# Binding a RelE-Family Toxin: Substitutions in a Small Binder

The target is a bacterial toxin of the RelE family, from a type II toxin-antitoxin system.

Target sequence: MYNLKFKQSVAKDLKKIGREEGEKILKAIKEKLLPDPSCGKGLKGNLAAIWSFRTGDYRVLYTFNDSELVVLVLRIGHRREVYER

Starting binder, 65 residues: QEEEEYEEARRELERLNPDAFREARRRYGDRFRAMAWRVGDEVWFFLTDPDGNLPEVITAPNPNQ

Structure prediction before any mutation:
């Protein structure tokens, strides 16, 4: 079972997205991403092994580590904006 | 207003997970900020201190489900 962690910026990301959509995204993370972090798509050419999980028009950028059993969410944002930094 | 939202989240955290509430006050002070998100059968609390430092996430059962 993976433990879920968030980078500090994610709280601001969720506030910008809004309550209704933010709660849907967090539910998708809880129900789909956390049980199987390999369900996303590994981003090409990334040394940190950053992955992207799609839910509606939003993307969840994350890493995960089987040794520590941690999923770390780095950013959440609209598909057009999330890859900026 | 944001302050009312933070105050409501702190009250909800105290009600739903009093041990975590007391620990948050001990670690971050009486004025810690929280935002509550309803995630299925849980409520997730994103915590920050008044200076907006690193958030911590605490979960609790959602009594409305």
């Amino acid at each position: 079972m993976y433990n879920l962690k968030f980078k500090q910026s994610v709280a601001k990301d969720l506030k910008k997205i809004g309550r209704e959509e933010g709660e849907k995204i967090l539910k998708a993370i809880k129900e789909k991403l956390l049980p199987d972090p390999s369900c996303g798509k590994g981003l090409k050419g990334n040394l940190a092994a950053i992955w992207s999980f799609r839910t509606g028009d939003y993307r969840v950028l994350y890493t995960f580590n089987d040794s520590e059993l941690v999923v770390l969410v780095l950013r959440i944002g609209h598909r057009r904006e999330v890859y900026e930094r | 207003q944001e302050e009312e939202e933070y105050e409501e989240a702190r009250r909800e955290l105290e009600r739903l997970n009093p041990d975590a509430f007391r620990e948050a006050r001990r670690r971050y002070g009486d004025r810690f900020r929280a935002m509550a998100w309803r995630v299925g059968d849980e409520v997730w609390f994103f915590l920050t201190d008044p200076d907006g430092n690193l958030p911590e996430v605490i979960t609790a059962p959602n009594p409305n489900q």

Every structure and outcome below is a computed prediction of binding; none comes from a laboratory measurement.

## Ala36Leu/Glu42Arg

Might Ala36Leu/Glu42Arg make this a weaker predicted binder of the target? In the starting design, Ala36 on the binder's first strand uses its backbone to hydrogen-bond target Arg19. Glu42, on the second strand, forms a salt bridge with target Lys30.

Yes, a far weaker binder is predicted, so the starting design remains the best design so far. The model gives no dependable view of the new contacts. A likely factor is charge: Arg42 would bring a positive group towards positive Lys30.

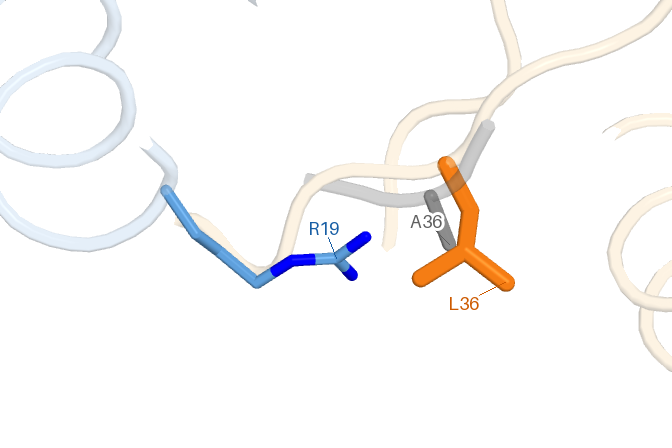
Ala36Leu near target Arg19, with the old side chain gray, the new one orange and the target's residue blue. Here and below, any dashes link polar atoms that lie close in one sampled model; the discussion ignores those that don't recur across predictions.

## Ala36Leu/Arg38Gln

Suppose we drop Ala36Leu/Arg38Gln from the panel. Would we miss a better predicted binder? Ala36 offers its backbone to target Arg19. Arg38, also on the first strand, hydrogen-bonds target Glu23 through its backbone and lies against that residue.

No, drop it; predicted binding declines. Yet both backbone hydrogen bonds survive, and Gln38 still rests against Glu23. The listed contacts don't explain the loss. One possibility is charge, since Gln38 lacks the positive group that suits an acidic neighbor.

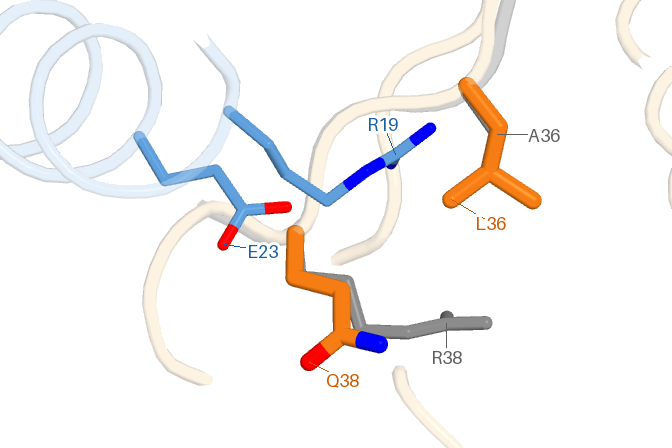
Ala36Leu and Arg38Gln, with target Arg19 and Glu23.

## Asp19Glu/Trp37Phe

Is the Asp19Glu/Trp37Phe variant predicted to bind the target more strongly? Asp19, on the binder's second helix, has no steady contact with the target. Trp37, on the first strand, covers a broad patch: target Leu14, Lys15, Gly18, Arg19, Gly22, Glu23 and Leu26.

Yes, stronger binding is predicted, and both substitutions are carried forward. Phe37 keeps Leu14, Arg19, Gly22, Glu23 and Leu26. Nearby, Met35 now meets target Ala11, and the backbone of Leu54 hydrogen-bonds Gln8. Two links to Arg19 disappear: the salt bridge from Glu5 and the backbone bond from Ala36. Perhaps the smaller ring lets neighboring residues settle better, though the pair was tested together.

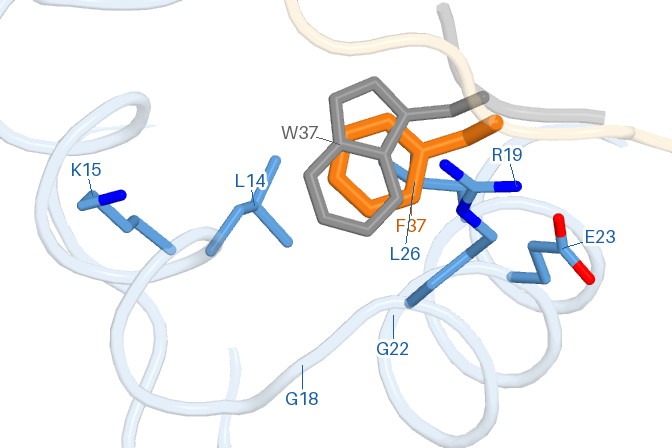
Trp37Phe, with target Leu14, Lys15, Gly18, Arg19, Gly22, Glu23 and Leu26.

## Ala34Ile/Val43Ile

So if Ala34Ile/Val43Ile goes in, does predicted binding go down? Ala34 and Val43 sit on the binder's first and second strands, and neither steadily touches the target.

Yes, it is predicted to drop, and the best design so far stands. Both isoleucines also lack steady target contacts, so the interface offers no explanation. The added bulk may disturb the binder itself, but the pair cannot show which residue matters.

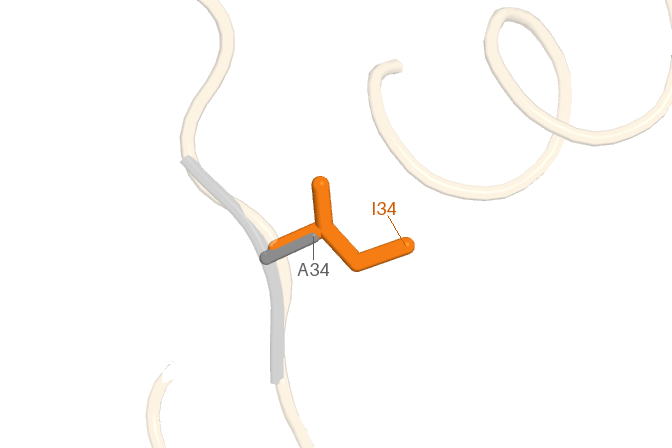
Ala34Ile, with no target residue close enough to be drawn.

## Met35Trp/Phe37Tyr

Could Met35Trp/Phe37Tyr leave us with a weaker predicted binder? Met35 lies against target Ala11 and Lys15. Phe37, its neighbor along the first strand, covers Leu14, Arg19, Gly22, Glu23 and Leu26.

Yes, a weaker binder is predicted, and neither substitution is kept. Trp35 holds Lys15 but loses Ala11; Tyr37 loses Arg19 and Gly22. New hydrogen bonds, from Tyr6 to Lys15 and from the backbone of Ala36 to Arg19, don't appear to compensate. The likely cost is reduced packing, with the two changes inseparable.

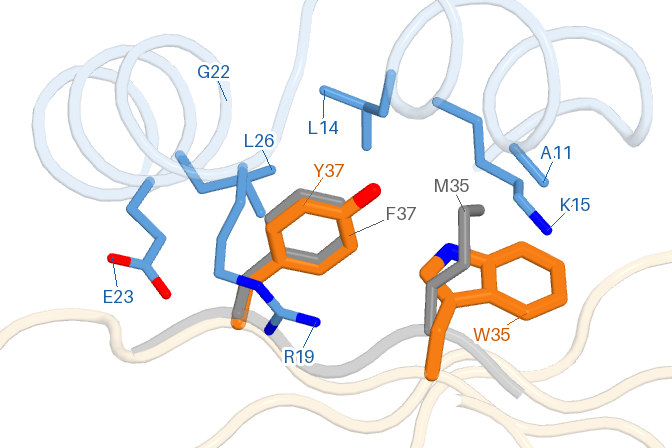
Met35Trp and Phe37Tyr, with target Ala11, Leu14, Lys15, Arg19, Gly22, Glu23 and Leu26.

## Phe37Met/Phe46Lys

If Phe37Met/Phe46Lys were left out of the panel, would a better predicted binder be missed? Phe37 covers the patch from target Leu14 to Leu26. Phe46, on the second strand, packs against target Phe6, Leu14 and Leu26.

No, leave it out; predicted binding falls a long way. The modelled complex is too uncertain to read individual contacts. Lys46 would put a charge where the old ring met greasy side chains, a plausible problem, though Met37 may contribute.

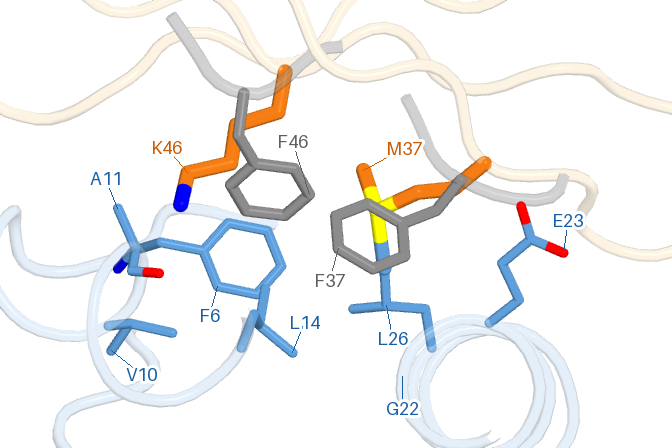
Phe37Met and Phe46Lys, with target Phe6, Val10, Ala11, Leu14, Gly22, Glu23 and Leu26.

## Met35Tyr/Glu42Leu

Is Met35Tyr/Glu42Leu expected to give stronger binding to the target? Met35 rests on target Ala11 and Lys15, while Glu42 pairs with Lys30 through a salt bridge.

No, far weaker binding is predicted, and the best design so far is unchanged. Again, no trustworthy arrangement emerges for the new side chains. Leu42 cannot form a salt bridge, so losing the charge pairing with Lys30 is a reasonable suspect.

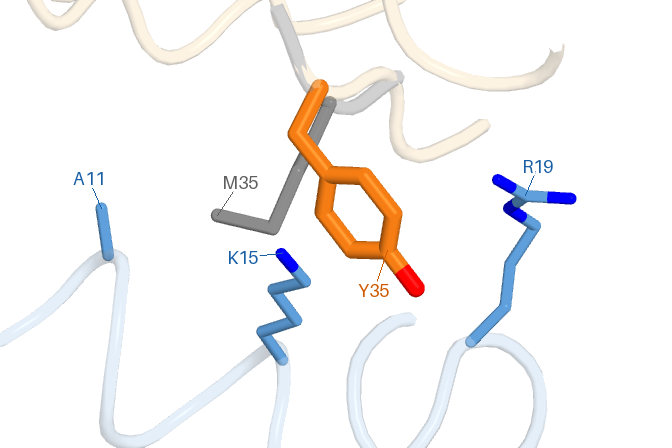
Met35Tyr, with target Ala11, Lys15 and Arg19.

## Gly40Trp/Leu54Thr

Is binding expected to go down when Gly40Trp/Leu54Thr is introduced? Gly40, in the loop after the first strand, makes no steady target contact. Leu54, in a later loop, uses its backbone to hydrogen-bond target Gln8.

Yes, a drop is predicted, so neither substitution is adopted. The binder adopts a different pose. Trp40 now covers Leu14, Lys15, Gly18, Arg19, Gly22, Glu23 and Leu26, and its side chain hydrogen-bonds the backbone of Leu14. Thr54 has no steady contact. The large new ring may favor this other placement, whose many contacts still don't yield a better prediction.

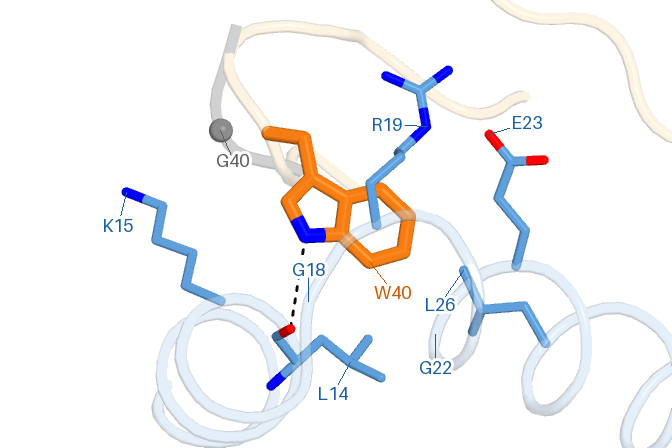
Gly40Trp, the old binder laid onto the new pose, with target Leu14, Lys15, Gly18, Arg19, Gly22, Glu23 and Leu26.

## Phe37Val/Gly52Gln

Would Phe37Val/Gly52Gln turn this into a poorer predicted binder? Phe37 packs across target Leu14, Arg19, Gly22, Glu23 and Leu26. Gly52, in a loop, hydrogen-bonds Gln8 through its backbone.

Yes, much poorer by prediction; both residues revert. The new contacts can't be read reliably. Val37 is much smaller than phenylalanine and probably fills the patch less well, but Gln52 could also be at fault.

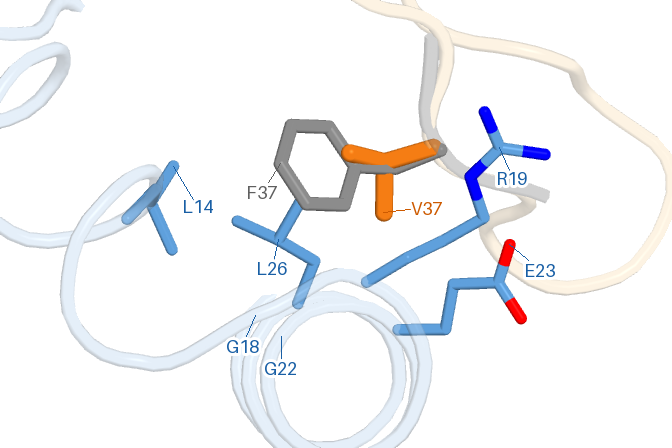
Phe37Val, the variant laid onto the earlier design's pose, with target Leu14, Gly18, Arg19, Gly22, Glu23 and Leu26.

## Glu8Asp/Met35Tyr

Would skipping Glu8Asp/Met35Tyr mean losing a better predicted binder? Glu8, on the first helix, only grazes target Arg19. Met35 lies on Ala11 and Lys15.

No, skip it; binding is predicted to decline. Tyr35 keeps both contacts, while the shorter Asp8 has none. Glu5 gains a salt bridge with Lys15, and the backbone of Ala36 bonds to Arg19. Against that, Phe37 leaves Arg19 and Gly22, and Leu54 loses its backbone bond to Gln8. These losses elsewhere may outweigh the gains.

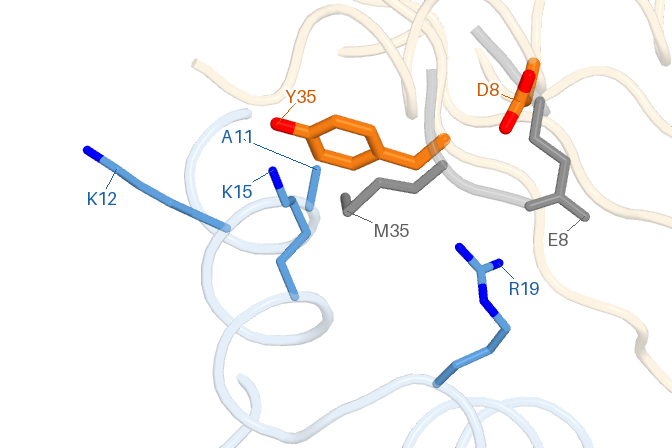
Glu8Asp and Met35Tyr, with target Ala11, Lys12, Lys15 and Arg19.

## Phe37Leu/Leu54Val

Is the Phe37Leu/Leu54Val variant predicted to be a stronger binder of the target? Phe37 covers target Leu14, Arg19, Gly22, Glu23 and Leu26; the backbone of Leu54 bonds to Gln8.

No, a far weaker one is predicted, and the best design so far holds its place. Leu37 keeps Arg19, Glu23 and Leu26 but gives up Leu14 and Gly22. Val54 merely brushes Gln8. Tyr6 gains a hydrogen bond to Lys15, and the backbone of Ala36 gains one to Arg19. Leucine is greasy but lacks a flat ring, which may explain part of the loss.

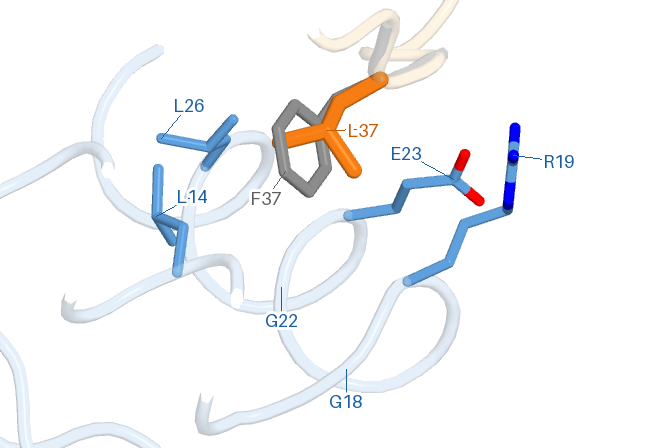
Phe37Leu, with target Leu14, Gly18, Arg19, Gly22, Glu23 and Leu26.

## Phe46Asn/Pro55Ser

With Phe46Asn/Pro55Ser in place, does predicted binding fall? Phe46 packs on target Phe6, Leu14 and Leu26. Pro55, on the third strand, sits against Lys7 and Gln8.

Yes, steeply, according to the prediction, and neither change is retained. Asn46 keeps only Phe6. Ser55 gains two hydrogen bonds to the backbone of Phe6, one from its own backbone and one from its side chain. Phe37 loses Arg19 and Gly22, while Ala36 regains its backbone bond to Arg19. A small polar residue at 46 probably suits the greasy surroundings poorly.

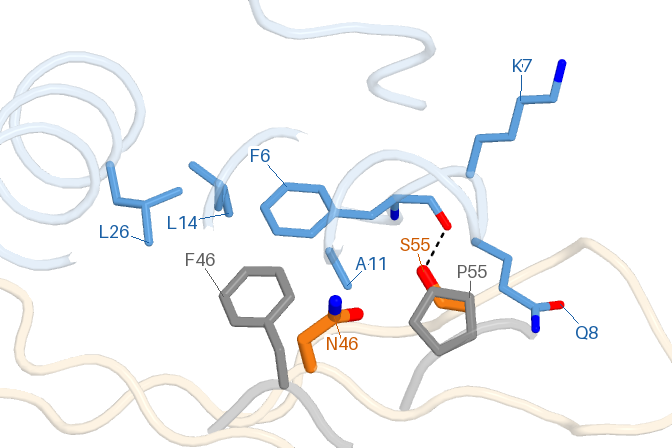
Phe46Asn and Pro55Ser, with target Phe6, Lys7, Gln8, Ala11, Leu14 and Leu26.

## Phe46Trp/Pro55Ser

Is a weaker binder predicted once Phe46Trp/Pro55Ser is made? The contacts going into this step are the same as in the last: Phe46 on target Phe6, Leu14 and Leu26, and Pro55 on Lys7 and Gln8.

Not weaker, just equivalent by prediction; the best design so far stays as it is. Trp46 keeps all three contacts and adds Ala11, whereas Ser55 only skims Gln8 and Ala11. Tyr6 gains a hydrogen bond to Lys15, but Arg33 brings its positive charge close to that lysine. Leu54's bond to Gln8 and Val57's packing on Phe6 are lost. Gains and losses may roughly cancel.

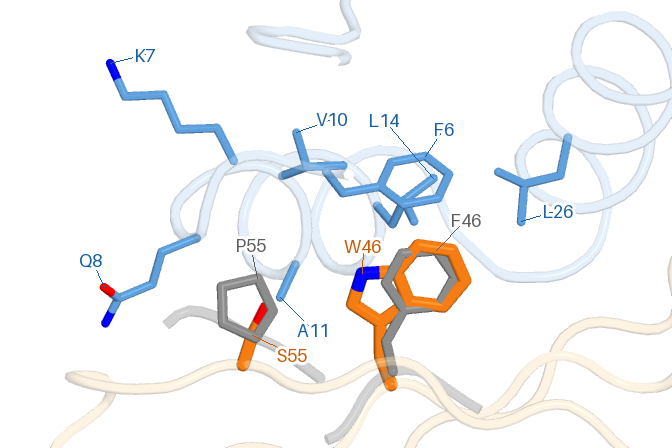
Phe46Trp and Pro55Ser, with target Phe6, Lys7, Gln8, Val10, Ala11, Leu14 and Leu26.

## Val39Ala/Phe46Val

Can Val39Ala/Phe46Val be dropped without missing a better predicted binder? Val39, on the first strand, packs on target Leu26, Lys27 and Lys30. Phe46 packs on Phe6, Leu14 and Leu26.

Yes, drop it; predicted binding declines sharply. No contact in the new model is firm enough to interpret. Both replacements are smaller, so lost packing is the likely cause, without a way to divide the blame.

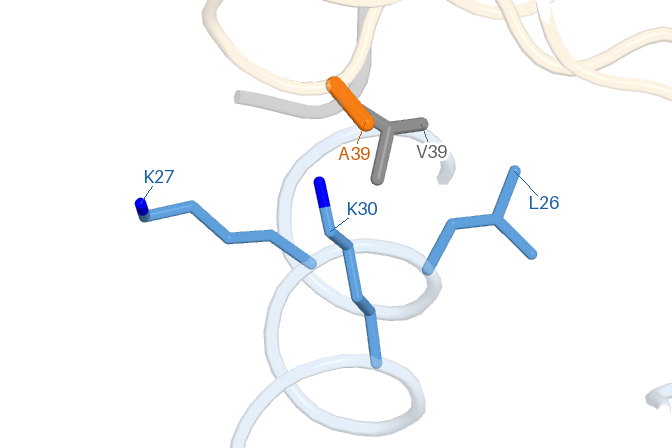
Val39Ala, with target Leu26, Lys27 and Lys30.

## Val43Ile/Pro55Leu

Is the Val43Ile/Pro55Leu variant predicted to be a stronger binder? Val43 has no steady target contact, and Pro55 lies against target Lys7 and Gln8.

Yes, far stronger binding is predicted, and both substitutions are carried forward. Neither Ile43 nor Leu55 steadily touches the target. The gains lie elsewhere: Leu54 packs on Phe6 and exchanges its earlier bond to Gln8 for a backbone-to-backbone one, and Tyr6 hydrogen-bonds Lys15. Greasy packing by Leu54 may help, but the contacts don't reveal which substitution is responsible.

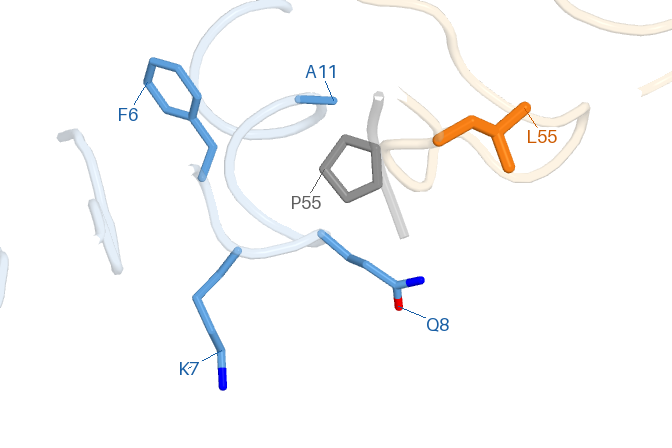
Pro55Leu, with target Phe6, Lys7, Gln8 and Ala11.

## Ala20Val/Phe46Leu

So if Ala20Val/Phe46Leu is introduced, does predicted binding suffer? Ala20, on the second helix, has no steady target contact. Phe46 packs on target Phe6, Leu14 and Leu26.

Yes, it is predicted to weaken, and both substitutions are rejected. Leu46 barely reaches Leu14, and Phe37 also loses Leu14. Asn53 gains a hydrogen bond to Lys12. Losing the aromatic ring at 46 probably costs packing, though Val20 may play a part.

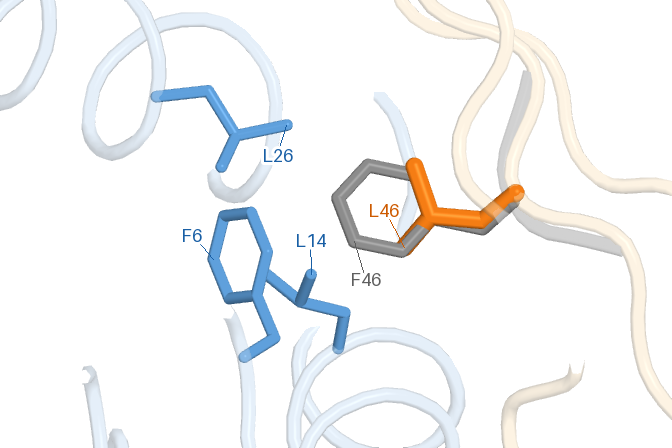
Phe46Leu, with target Phe6, Leu14 and Leu26.

## The best design overall

The overall best carries Asp19Glu, Trp37Phe, Val43Ile and Pro55Leu, and its predicted binding is far stronger than that of the starting design.

Final binder: QEEEEYEEARRELERLNPEAFREARRRYGDRFRAMAFRVGDEIWFFLTDPDGNLLEVITAPNPNQ

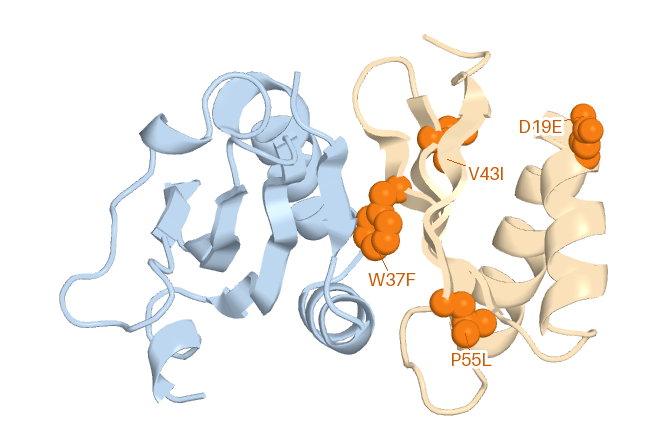
The whole final complex, target pale blue and binder pale orange, with the side chains that differ from the start as orange spheres.

## What this target wants from a binder

The predictions favor an aromatic, greasy core on the binder's strands. At 37, phenylalanine is the best choice seen; variants with tyrosine, methionine, valine or leucine all fare worse. At 46, phenylalanine works and tryptophan looks comparable, while variants with lysine, asparagine, valine or leucine lose out. Every one of these tests included a second substitution, so the pattern is firmer than any single result.

Around that core, the predictions favor keeping Met35 and Val39 for packing, and Leu54 for its contacts with target Phe6 and Gln8. The target's Lys15 and Lys30 call for acidic partners: Glu2 serves the first, Asp41 and Glu42 the second. Both variants that remove the acid at 42 fare much worse, though never alone.

Avoid charged or small polar residues at 46, and be wary of bulk at 36 or 40. Leucine at 55 belongs to the best design, but its benefit is not separated from that of Ile43. Finally, more contacts don't guarantee a better prediction, as Trp40 shows.